# Minibinder mutations against a PadR family regulator

The target was a PadR family transcriptional regulator from Actinomycetes.

Target sequence: MAENSPQDHVVLGLIERHGSMTPYELKAKVEESVDYFWPIPHAQLYRIPARLAEQGLLREEQEETGRRRRVFHLTEQGRAVLQAWLADPEAGPAETRDPSQVKLFFADLSAPEHLTALARAQLAEHEKWLARYRDLRASAAPDDLARRRLLDLGITHETSYVEYWRSLLD

Starting binder sequence: RMDPYEAREEALEREEDLDFDEYDLDELLFFMDQLEERPEITPGQGRIGVAAMEEVLAEEPDNEKAQRVYARVKAAA

Folding the sequences together gives this model.
């Protein structure tokens, strides 16, 4: 039995939410909605829909004339797979491997000014993302609950990181 | 089977002509984005890009991104 990745479910979810689409339209939807927390490499935007169609979770329709675009439709089986996945609260542990944490853990093996430099760089990086998430949040439509939830989570995350790294500079 | 995105990147790197007769519009639009993402375009890549963007603009003459990419690749060619 082939296992479907979170990336596969992003594709199924976008097609369920927005209707049938071509791979290029899918690319646009990814860039507009999920890219900031689940980027999908451009090469995968061709592979995933085709593989899901081979699995029967999507159905490929090709236009007969013109440039013969390929449109992907969500099947009843695809909808059932998506719903079963969303109904399952299991997501596994977060897979975060942050090199700054390794540098922080071993900072005592190096000069104290190296930790200060790390803290300044990390603070700057997280302040950049916090500002970006706040900007996106301010522009999010009031009824776009999905977007607002993910941005609120991101703001909470980045705020805690800013607080920590700044504390090392005080 | 060769990944179409990787095949287009390889063709650009080698400055090899591409047969756009077999491309659907989506493939041309993906190629447009690949061209836009490149920081630099050689004259050979520019000529390939001109051919591709002429096909996009034949289908979508009002596509603003295609117009911008066309201007860039034309200048490089």
């Amino acid at each position: 039995m082939a296992e479907n990745s979170p990336q596969d479910h992003v594709v199924l979810g976008l097609i369920e939410r927005h209707g049938s689409m071509t791979p290029y339209e899918l690319k646009a939807k990814v860039e507009e909605s999920v890219d900031y927390f689940w980027p999908i490499p451009h090469a995968q935007l061709y592979r995933i829909p085709a593989r899901l169609a081979e699995q029967g979770l999507l159905r490929e329709e090709q236009e007969e004339t013109g440039r013969r675009r390929r449109v992907f439709h969500l099947t009843e089986q695809g909808r059932a797979v998506l719903q079963a996945w969303l109904a399952d609260p299991e997501a596994g542990p977060a897979e975060t491997r942050d090199p700054s944490q390794v540098k922080l853990f071993f900072a005592d093996l190096s000069a104290p000014e190296h930790l200060t430099a790390l803290a300044r760089a990390q603070l700057a990086e997280h302040e950049k993302w916090l500002a970006r998430y706040r900007d996106l949040r301010a522009s999010a439509a009031p009824d776009d609950l999905a977007r607002r939830r993910l941005l609120d989570l991101g703001i909470t995350h980045e705020t805690s990181y800013v607080e920590y790294w700044r504390s090392l500079l005080d | 089977r060769m990944d179409p995105y990787e095949a287009r990147e390889e063709a650009l790197e080698r400055e090899e002509d591409l047969d756009f007769d077999e491309y659907d519009l989506d493939e041309l639009l993906f190629f447009m984005d690949q061209l836009e993402e490149r920081p630099e375009i050689t004259p050979g890549q520019g000529r390939i890009g001109v051919a591709a963007m002429e096909e996009v603009l034949a289908e979508e003459p009002d596509n603003e991104k295609a117009q911008r990419v066309y201007a860039r690749v034309k200048a490089a060619a």

All structures and binding changes below were computed by a model assessing predicted interfaces, and none was measured.

## Asp33Glu

Taken on its own, the binder mutation Asp33Glu appeared to disfavor predicted binding. Asp33, in the binder's second helix, had hydrogen-bonded to target Tyr24 and formed a salt bridge with target Lys27. With Glu, the model could not place the binder reliably. Since the charge was preserved, the extra methylene probably put the carboxylate out of register. The starting design remained the running best.

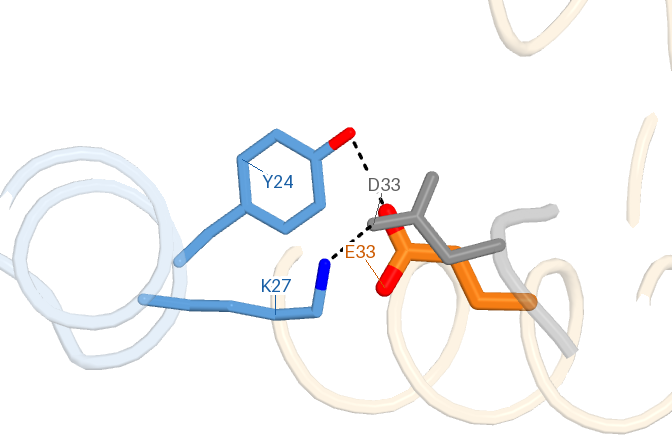
Asp33Glu beside target Tyr24 and Lys27, with the old side chain in gray, the new one in orange and target residues in blue. Dashes in these pictures mark polar contacts in a single prediction; the text goes by what most predictions agree on, which may be fewer bonds.

## Phe20Trp, Asp21His, Phe30Tyr and Glu37Leu

When introduced together, Phe20Trp, Asp21His, Phe30Tyr and Glu37Leu impaired predicted binding and were dropped. Phe30 had nestled among target Pro23, Tyr24, Lys27, Leu45 and Tyr46, a largely nonpolar patch where a hydroxyl might be unwelcome. Glu37 had hydrogen-bonded to target His42, which Leu's side chain cannot do, while loop residues 20 and 21 lay by target Arg67. The new pose was uncertain, and no single cause stood out.

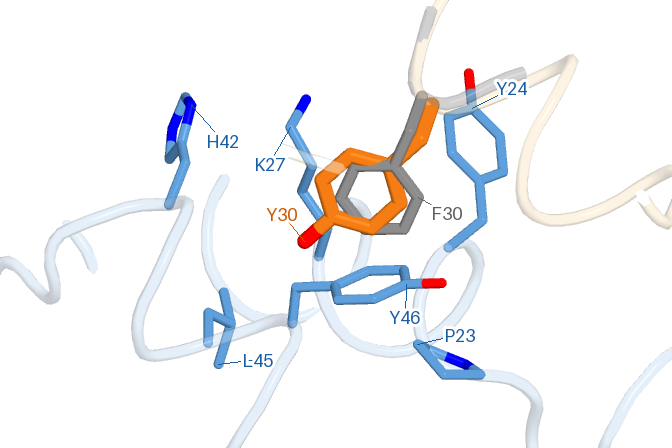
Phe30Tyr with target Pro23, Tyr24, Lys27, His42, Leu45 and Tyr46.

## Arg38Met

With Arg38Met, computed binding improved over the running best, and the mutation was carried forward. Neither Arg nor Met at this loop position touched the target consistently, and binder Tyr5 lost its contact with target His42. The contacts did not explain the gain.

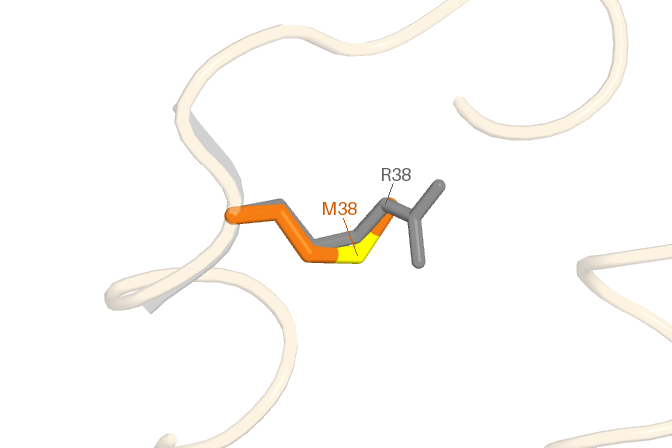
Arg38Met, with no target residue near enough to draw.

## Phe20Ser and Asp21Tyr

Taken as a pair, Phe20Ser and Asp21Tyr appeared to disfavor modelled binding and were not kept. Phe20 had hydrogen-bonded to target Arg67 through its backbone, and Asp21 had only grazed that residue. No dependable pose emerged. Ser retains the backbone groups, so a change in loop shape was one possible cause.

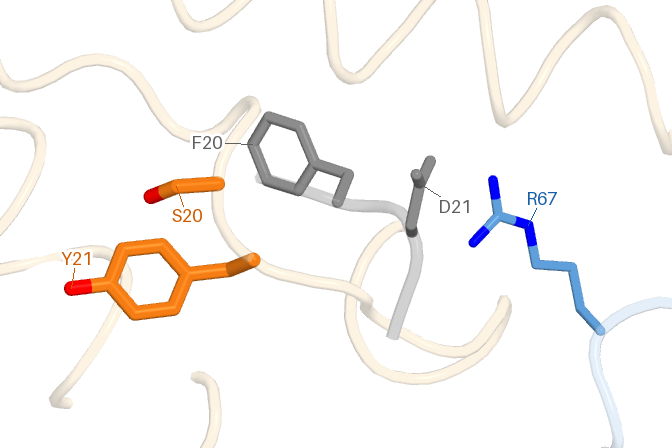
Phe20Ser and Asp21Tyr overlaid on the earlier design's pose, beside target Arg67.

## Tyr5Phe, Leu29Phe, Met32Leu and Glu55Gln

In this binder, Tyr5Phe, Leu29Phe, Met32Leu and Glu55Gln severely impaired predicted binding and were discarded. Tyr5, in the first helix, had rested against target Ala43. Leu29 had leaned on target Tyr24, which Met32 only brushed. Glu55, in the third helix, had formed a salt bridge with target Arg67. Losing that charge or crowding Tyr24 could have contributed, but the complex was too uncertain to tell.

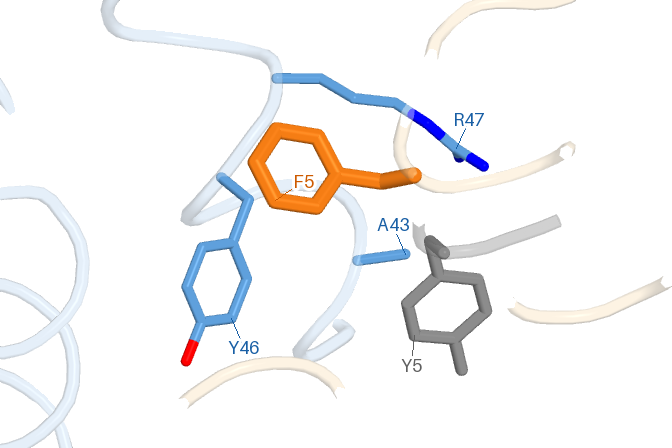
Tyr5Phe with target Ala43, Tyr46 and Arg47.

## Leu25Asp, Asp26Met, Phe30Ile and Asp33Met

With Leu25Asp, Asp26Met, Phe30Ile and Asp33Met, computed binding deteriorated sharply, leaving the running best unchanged. All lay in the second helix. Leu25 had contacted target Arg67 and Arg69, while Asp26 had hydrogen-bonded to target Thr22 and the Tyr24 backbone and paired with Arg69. Removing the carboxylates at 26 and 33 along with the ring at 30 probably stripped away both polar anchoring and nonpolar fit, and no reliable pose remained.

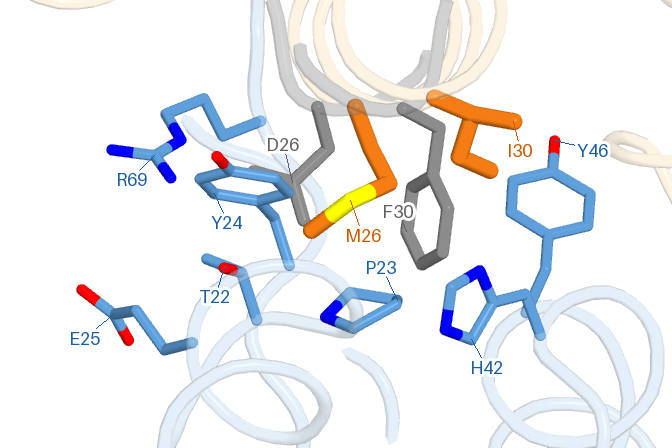
Asp26Met and Phe30Ile overlaid on the earlier design's pose, with target residues including Thr22, Tyr24, Tyr46 and Arg69.

## Leu25Trp, Glu27Trp, Leu29Trp and Glu55Asp

As a set, Leu25Trp, Glu27Trp, Leu29Trp and Glu55Asp appeared to strongly disfavor predicted binding and were set aside. Glu27 had hydrogen-bonded to target Tyr46, and the leucines had sat against target Arg67, Arg69 and Tyr24. The model found no convincing arrangement. The bulky indoles may have overfilled this face, and the shorter Asp55 may have fallen short of target Arg67.

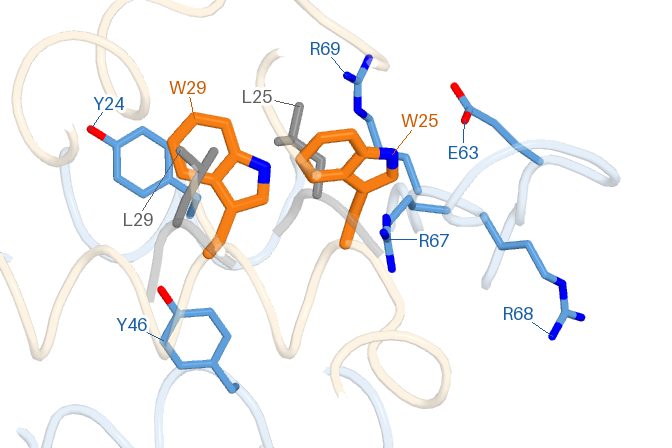
Leu25Trp and Leu29Trp with target residues including Tyr24, Tyr46, Arg67 and Arg69.

## Leu29Val

When introduced alone, Leu29Val greatly impaired predicted binding and was rejected. Leu29 had lain against target Tyr24, whereas the Val design had no trustworthy pose. Val is shorter, β-branched and less suited to helices. Since larger aromatics here had also appeared only in losing designs, the site seemed to need Leu's shape as well as its hydrophobicity.

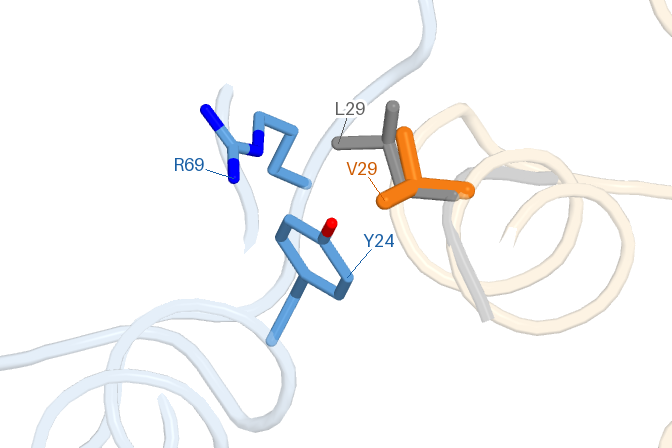
Leu29Val overlaid on the earlier design's pose, near target Tyr24 and Arg69.

## Asp33Gln

With Asp33Gln, computed binding fell far below the running best, so Asp stayed. Gln can still hydrogen-bond, but cannot reproduce the salt bridge to target Lys27, and the binder's placement became uncertain. Together with the Glu and Met designs, this suggested that both short reach and negative charge mattered.

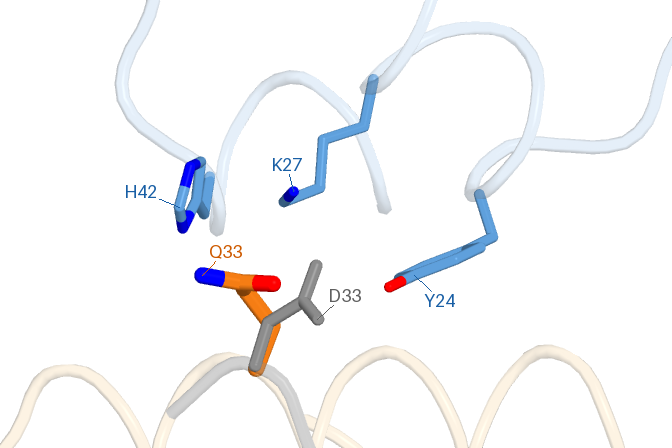
Asp33Gln with target Tyr24, Lys27 and His42.

## Asp21Asn and Tyr23Trp

Taken together, Asp21Asn and Tyr23Trp appeared to favor predicted binding and became part of the running best. Where Asp21 had merely skimmed target Arg67, Asn21 hydrogen-bonded to it through the binder backbone. Trp23 kept the backbone bond that Tyr23 had made to the same arginine. Elsewhere, binder Tyr5 gained contact with target Tyr46, and binder Phe30 with target Leu45. The loop may have settled more favorably, though neither mutation could be credited separately.

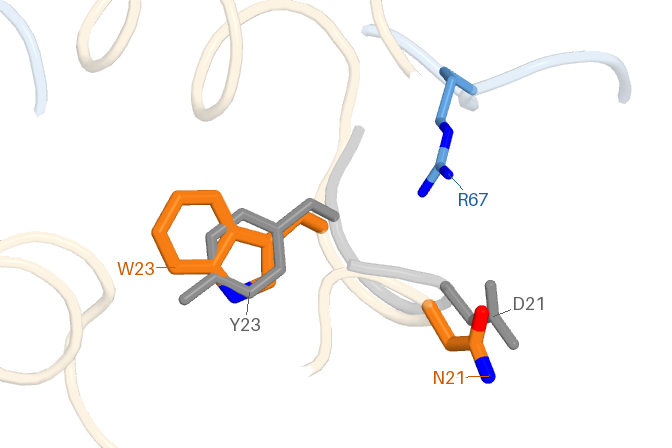
Tyr23Trp and Asp21Asn beside target Arg67.

## Asp26Asn and Glu27Arg

Introduced into this binder, Asp26Asn and Glu27Arg badly impaired modelled binding and were dropped. Asn could not sustain Asp26's salt bridge with target Arg69, and Arg replaced the acid that had hydrogen-bonded to target Tyr46. No secure pose was found. Making this stretch more positive near the target's arginines plausibly traded attraction for repulsion.

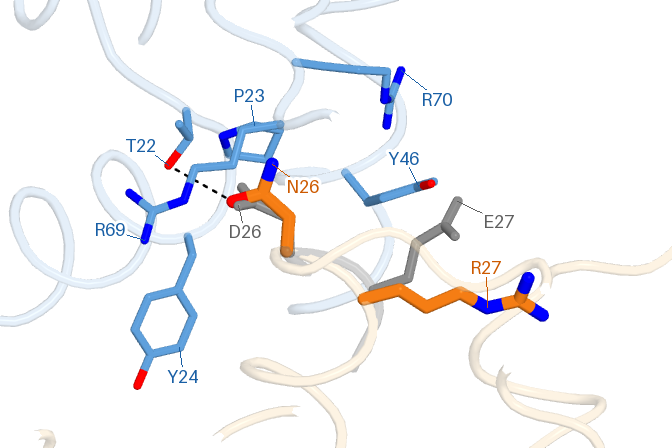
Asp26Asn and Glu27Arg with target Thr22, Pro23, Tyr24, Tyr46, Arg69 and Arg70.

## Leu28Tyr, Leu29Tyr, Glu37Gly and Glu59Trp

With Leu28Tyr, Leu29Tyr, Glu37Gly and Glu59Trp, predicted binding deteriorated steeply, and the running best stood. Leu28 and Glu59 had both contacted target Arg67, with Glu59 also touching target Gly66 and hydrogen-bonding to the Arg67 backbone. Leu29 had met target Tyr24, while Glu37 hardly reached target His42. The new rings may have crowded the target's loop and Tyr24, although the unresolved pose left this open.

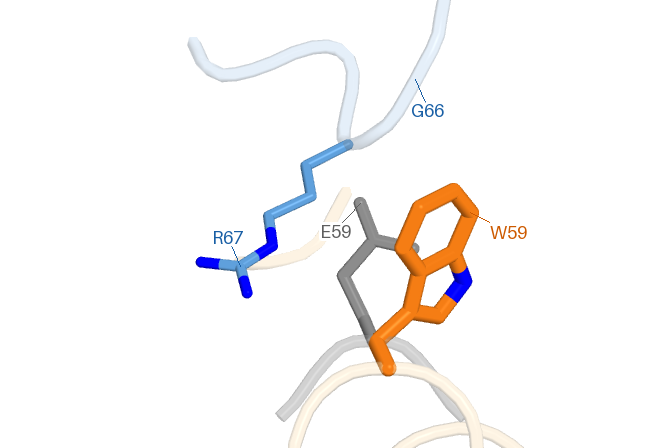
Glu59Trp with target Gly66 and Arg67.

## Asp26Gln and Glu60Gln

In combination, Asp26Gln and Glu60Gln appeared to heavily disfavor computed binding and were not retained. The binder could no longer be positioned with confidence. Loop residue Glu60 had made only marginal contact with target Arg69, whereas Asp26 had linked target Thr22, Tyr24 and Arg69. Position 26 was therefore the likelier cause, consistent with the losing Met and Asn designs.

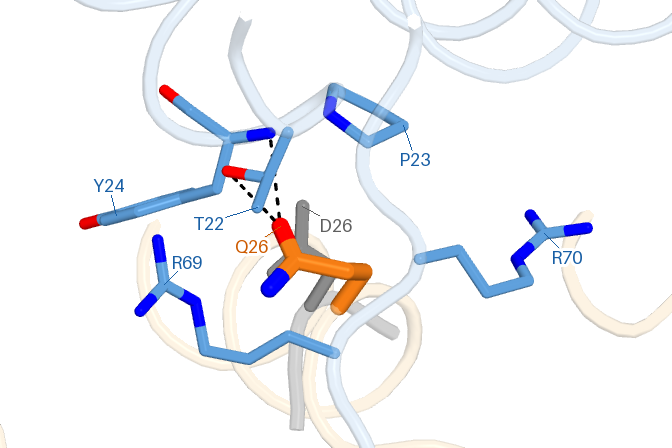
Asp26Gln with target Thr22, Pro23, Tyr24, Arg69 and Arg70.

## Asp3Phe, Tyr5His, Glu37Gln and Glu55Ala

When introduced together, Asp3Phe, Tyr5His, Glu37Gln and Glu55Ala severely impaired predicted binding and were discarded. Asp3 and Glu55 had formed salt bridges with target Arg47 and Arg67, respectively. Tyr5 had touched target His42, Ala43 and Tyr46 and hydrogen-bonded to the His42 backbone, while Glu37 was peripheral. Lost charge pairing offered a plausible explanation, but there was no reliable structure to check it against.

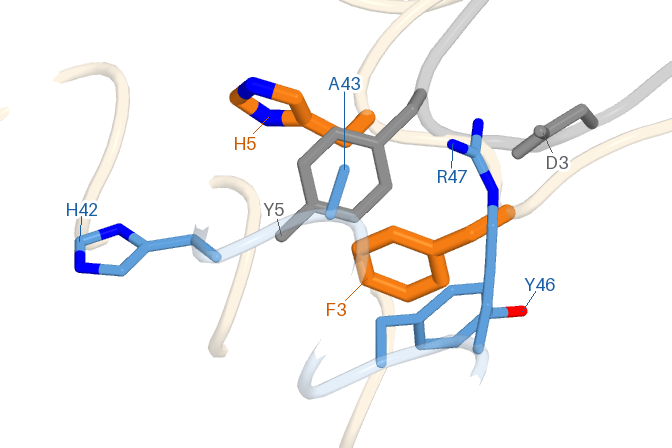
Tyr5His and Asp3Phe overlaid on the earlier design's pose, with target His42, Ala43, Tyr46 and Arg47.

## Tyr5Phe, Phe20His, Glu27Asp and Phe30Tyr

With Tyr5Phe, Phe20His, Glu27Asp and Phe30Tyr, modelled binding dropped far below the running best, which was retained. Phe5 lacked the hydroxyl for bonding to target His42, and His20 altered the loop beside target Arg67. Asp27 may have been too short to reach target Tyr46, and Tyr30 again brought a hydroxyl to Phe30's nonpolar patch. The pose was ambiguous, and these effects could not be separated.

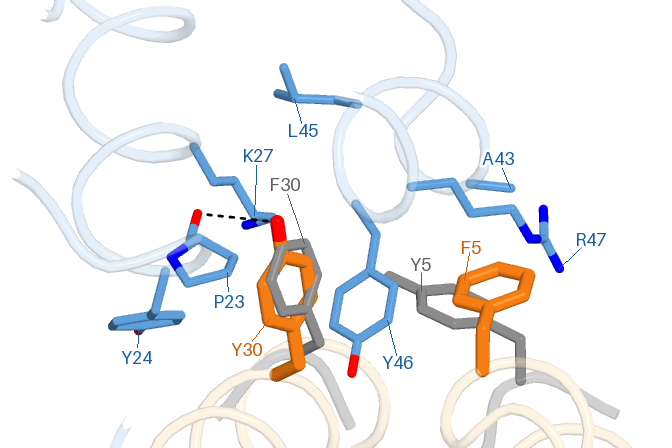
Phe30Tyr and Tyr5Phe with target residues including Pro23, Tyr24, Ala43, Leu45 and Tyr46.

## Tyr5Met and Glu60Gln

Taken as a pair, Tyr5Met and Glu60Gln appeared to favor predicted binding and were carried forward. Met5 lay against target Tyr46 and Arg47, giving up Tyr5's contacts with target His42 and Ala43. Gln60 made no persistent contact, and binder Glu59 lost its hydrogen bond to the target Arg67 backbone. A flexible nonpolar side chain may have suited position 5 better than a ring, though its effect was not isolated. Tyr5's hydrogen bond seemed dispensable, and the tolerance of Gln60 pointed further toward Asp26Gln as the cause of that pair's earlier loss.

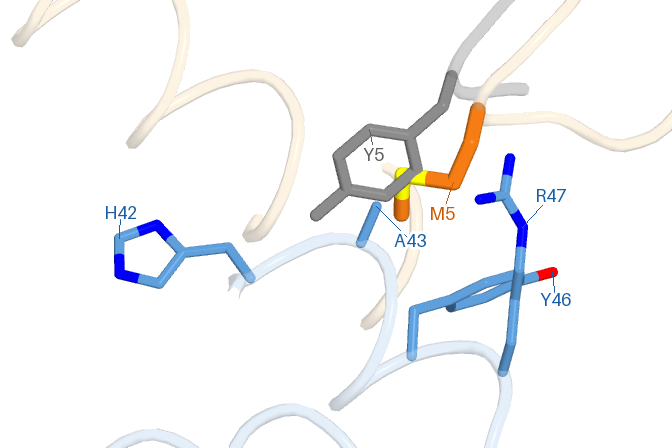
Tyr5Met with target His42, Ala43, Tyr46 and Arg47.

## Arg8Phe, Glu9Gln, Gln34Arg and Glu64Pro

Introduced into this binder, Arg8Phe, Glu9Gln, Gln34Arg and Glu64Pro improved predicted binding and joined the running best. None of these positions, in the first, second and fourth helices, held a steady target contact before or after. However, binder Glu6 gained a salt bridge with target Arg47 and binder Lys65 a hydrogen bond to target Tyr24, while Met5 lost contact with Arg47. The benefit was presumably indirect, perhaps through small shifts of the helices.

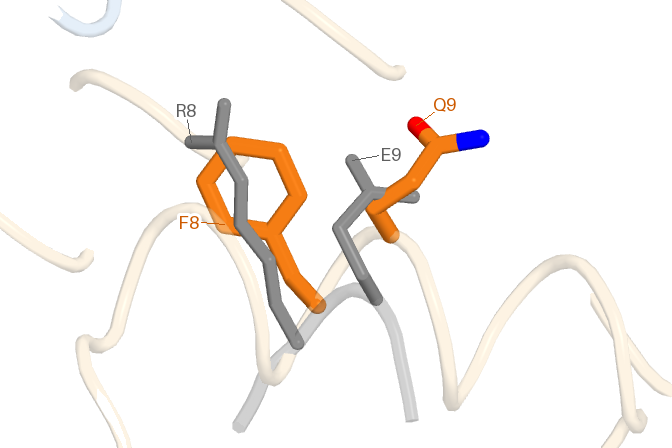
Arg8Phe and Glu9Gln, with no target residue within drawing range.

## Phe20Glu and Leu25Asp

With Phe20Glu and Leu25Asp, computed binding deteriorated sharply versus the running best, and both were dropped. Glu20 kept its backbone hydrogen bond to target Arg67. Asp25 gained a salt bridge with that arginine but lost Leu25's backbone-to-backbone bond to it. Binder Asp24 gained contact with target Arg67 and Arg69, while binder Asp26 lost its salt bridge to Arg69 and Phe30 lost contact with target His42 and Leu45. The added charge pairing apparently failed to offset a disturbed central interface.

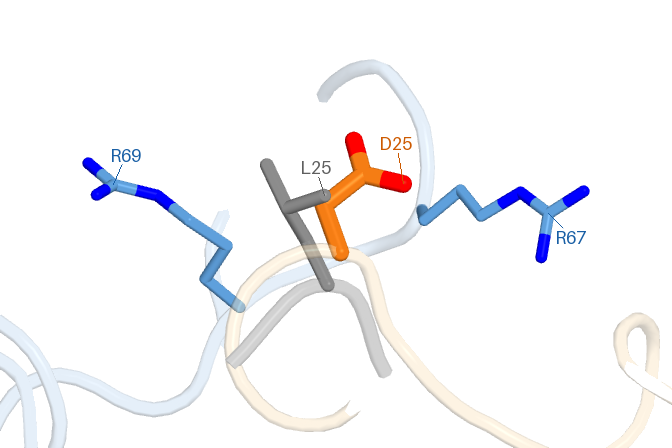
Leu25Asp with target Arg67 and Arg69.

## The final design

The best design overall carried Tyr5Met, Arg8Phe, Glu9Gln, Asp21Asn, Tyr23Trp, Gln34Arg, Arg38Met, Glu60Gln and Glu64Pro. Its predicted binding was far better than the starting design's, and its interface was modelled with confidence.

Final binder sequence: RMDPMEAFQEALEREEDLDFNEWDLDELLFFMDRLEEMPEITPGQGRIGVAAMEEVLAEQPDNPKAQRVYARVKAAA

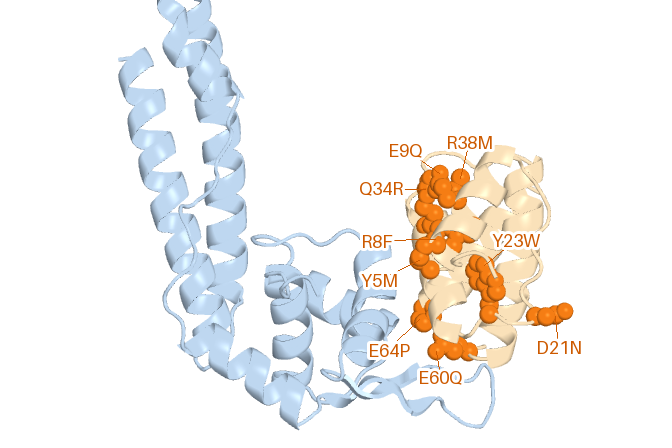
The final complex, with the target in pale blue, the binder in pale orange and side chains that differ from the start as orange spheres.

## What this target wants from a binder

The predictions favored preserving the binder's second helix. Single mutations gave the clearest evidence, supporting Leu29 against target Tyr24 and a short acid, Asp33, by target Tyr24 and Lys27. Combined mutations pointed to Phe30 on the patch around target Pro23, Leu45 and Tyr46, Asp26 by target Thr22 and Arg69, and Glu27 by target Tyr46 and Arg70.

Around target Arg67, the predictions favored nonpolar Leu25 and Leu28, acidic Glu55 and Glu59, and backbone hydrogen bonds from binder Phe20 and Trp23. In the final model, binder Asp3 and Glu6 paired with target Arg47, binder Asp24 paired with target Arg70, and Met5 covered target Ala43 and Tyr46.

The predictions disfavored neutralizing or lengthening the central acids, shortening Leu29, and designs that added bulky rings to the central face or an acid at position 25, even beside an arginine. Every predicted gain came from changes at the edge of the interface or outside it, with the central side chains left intact.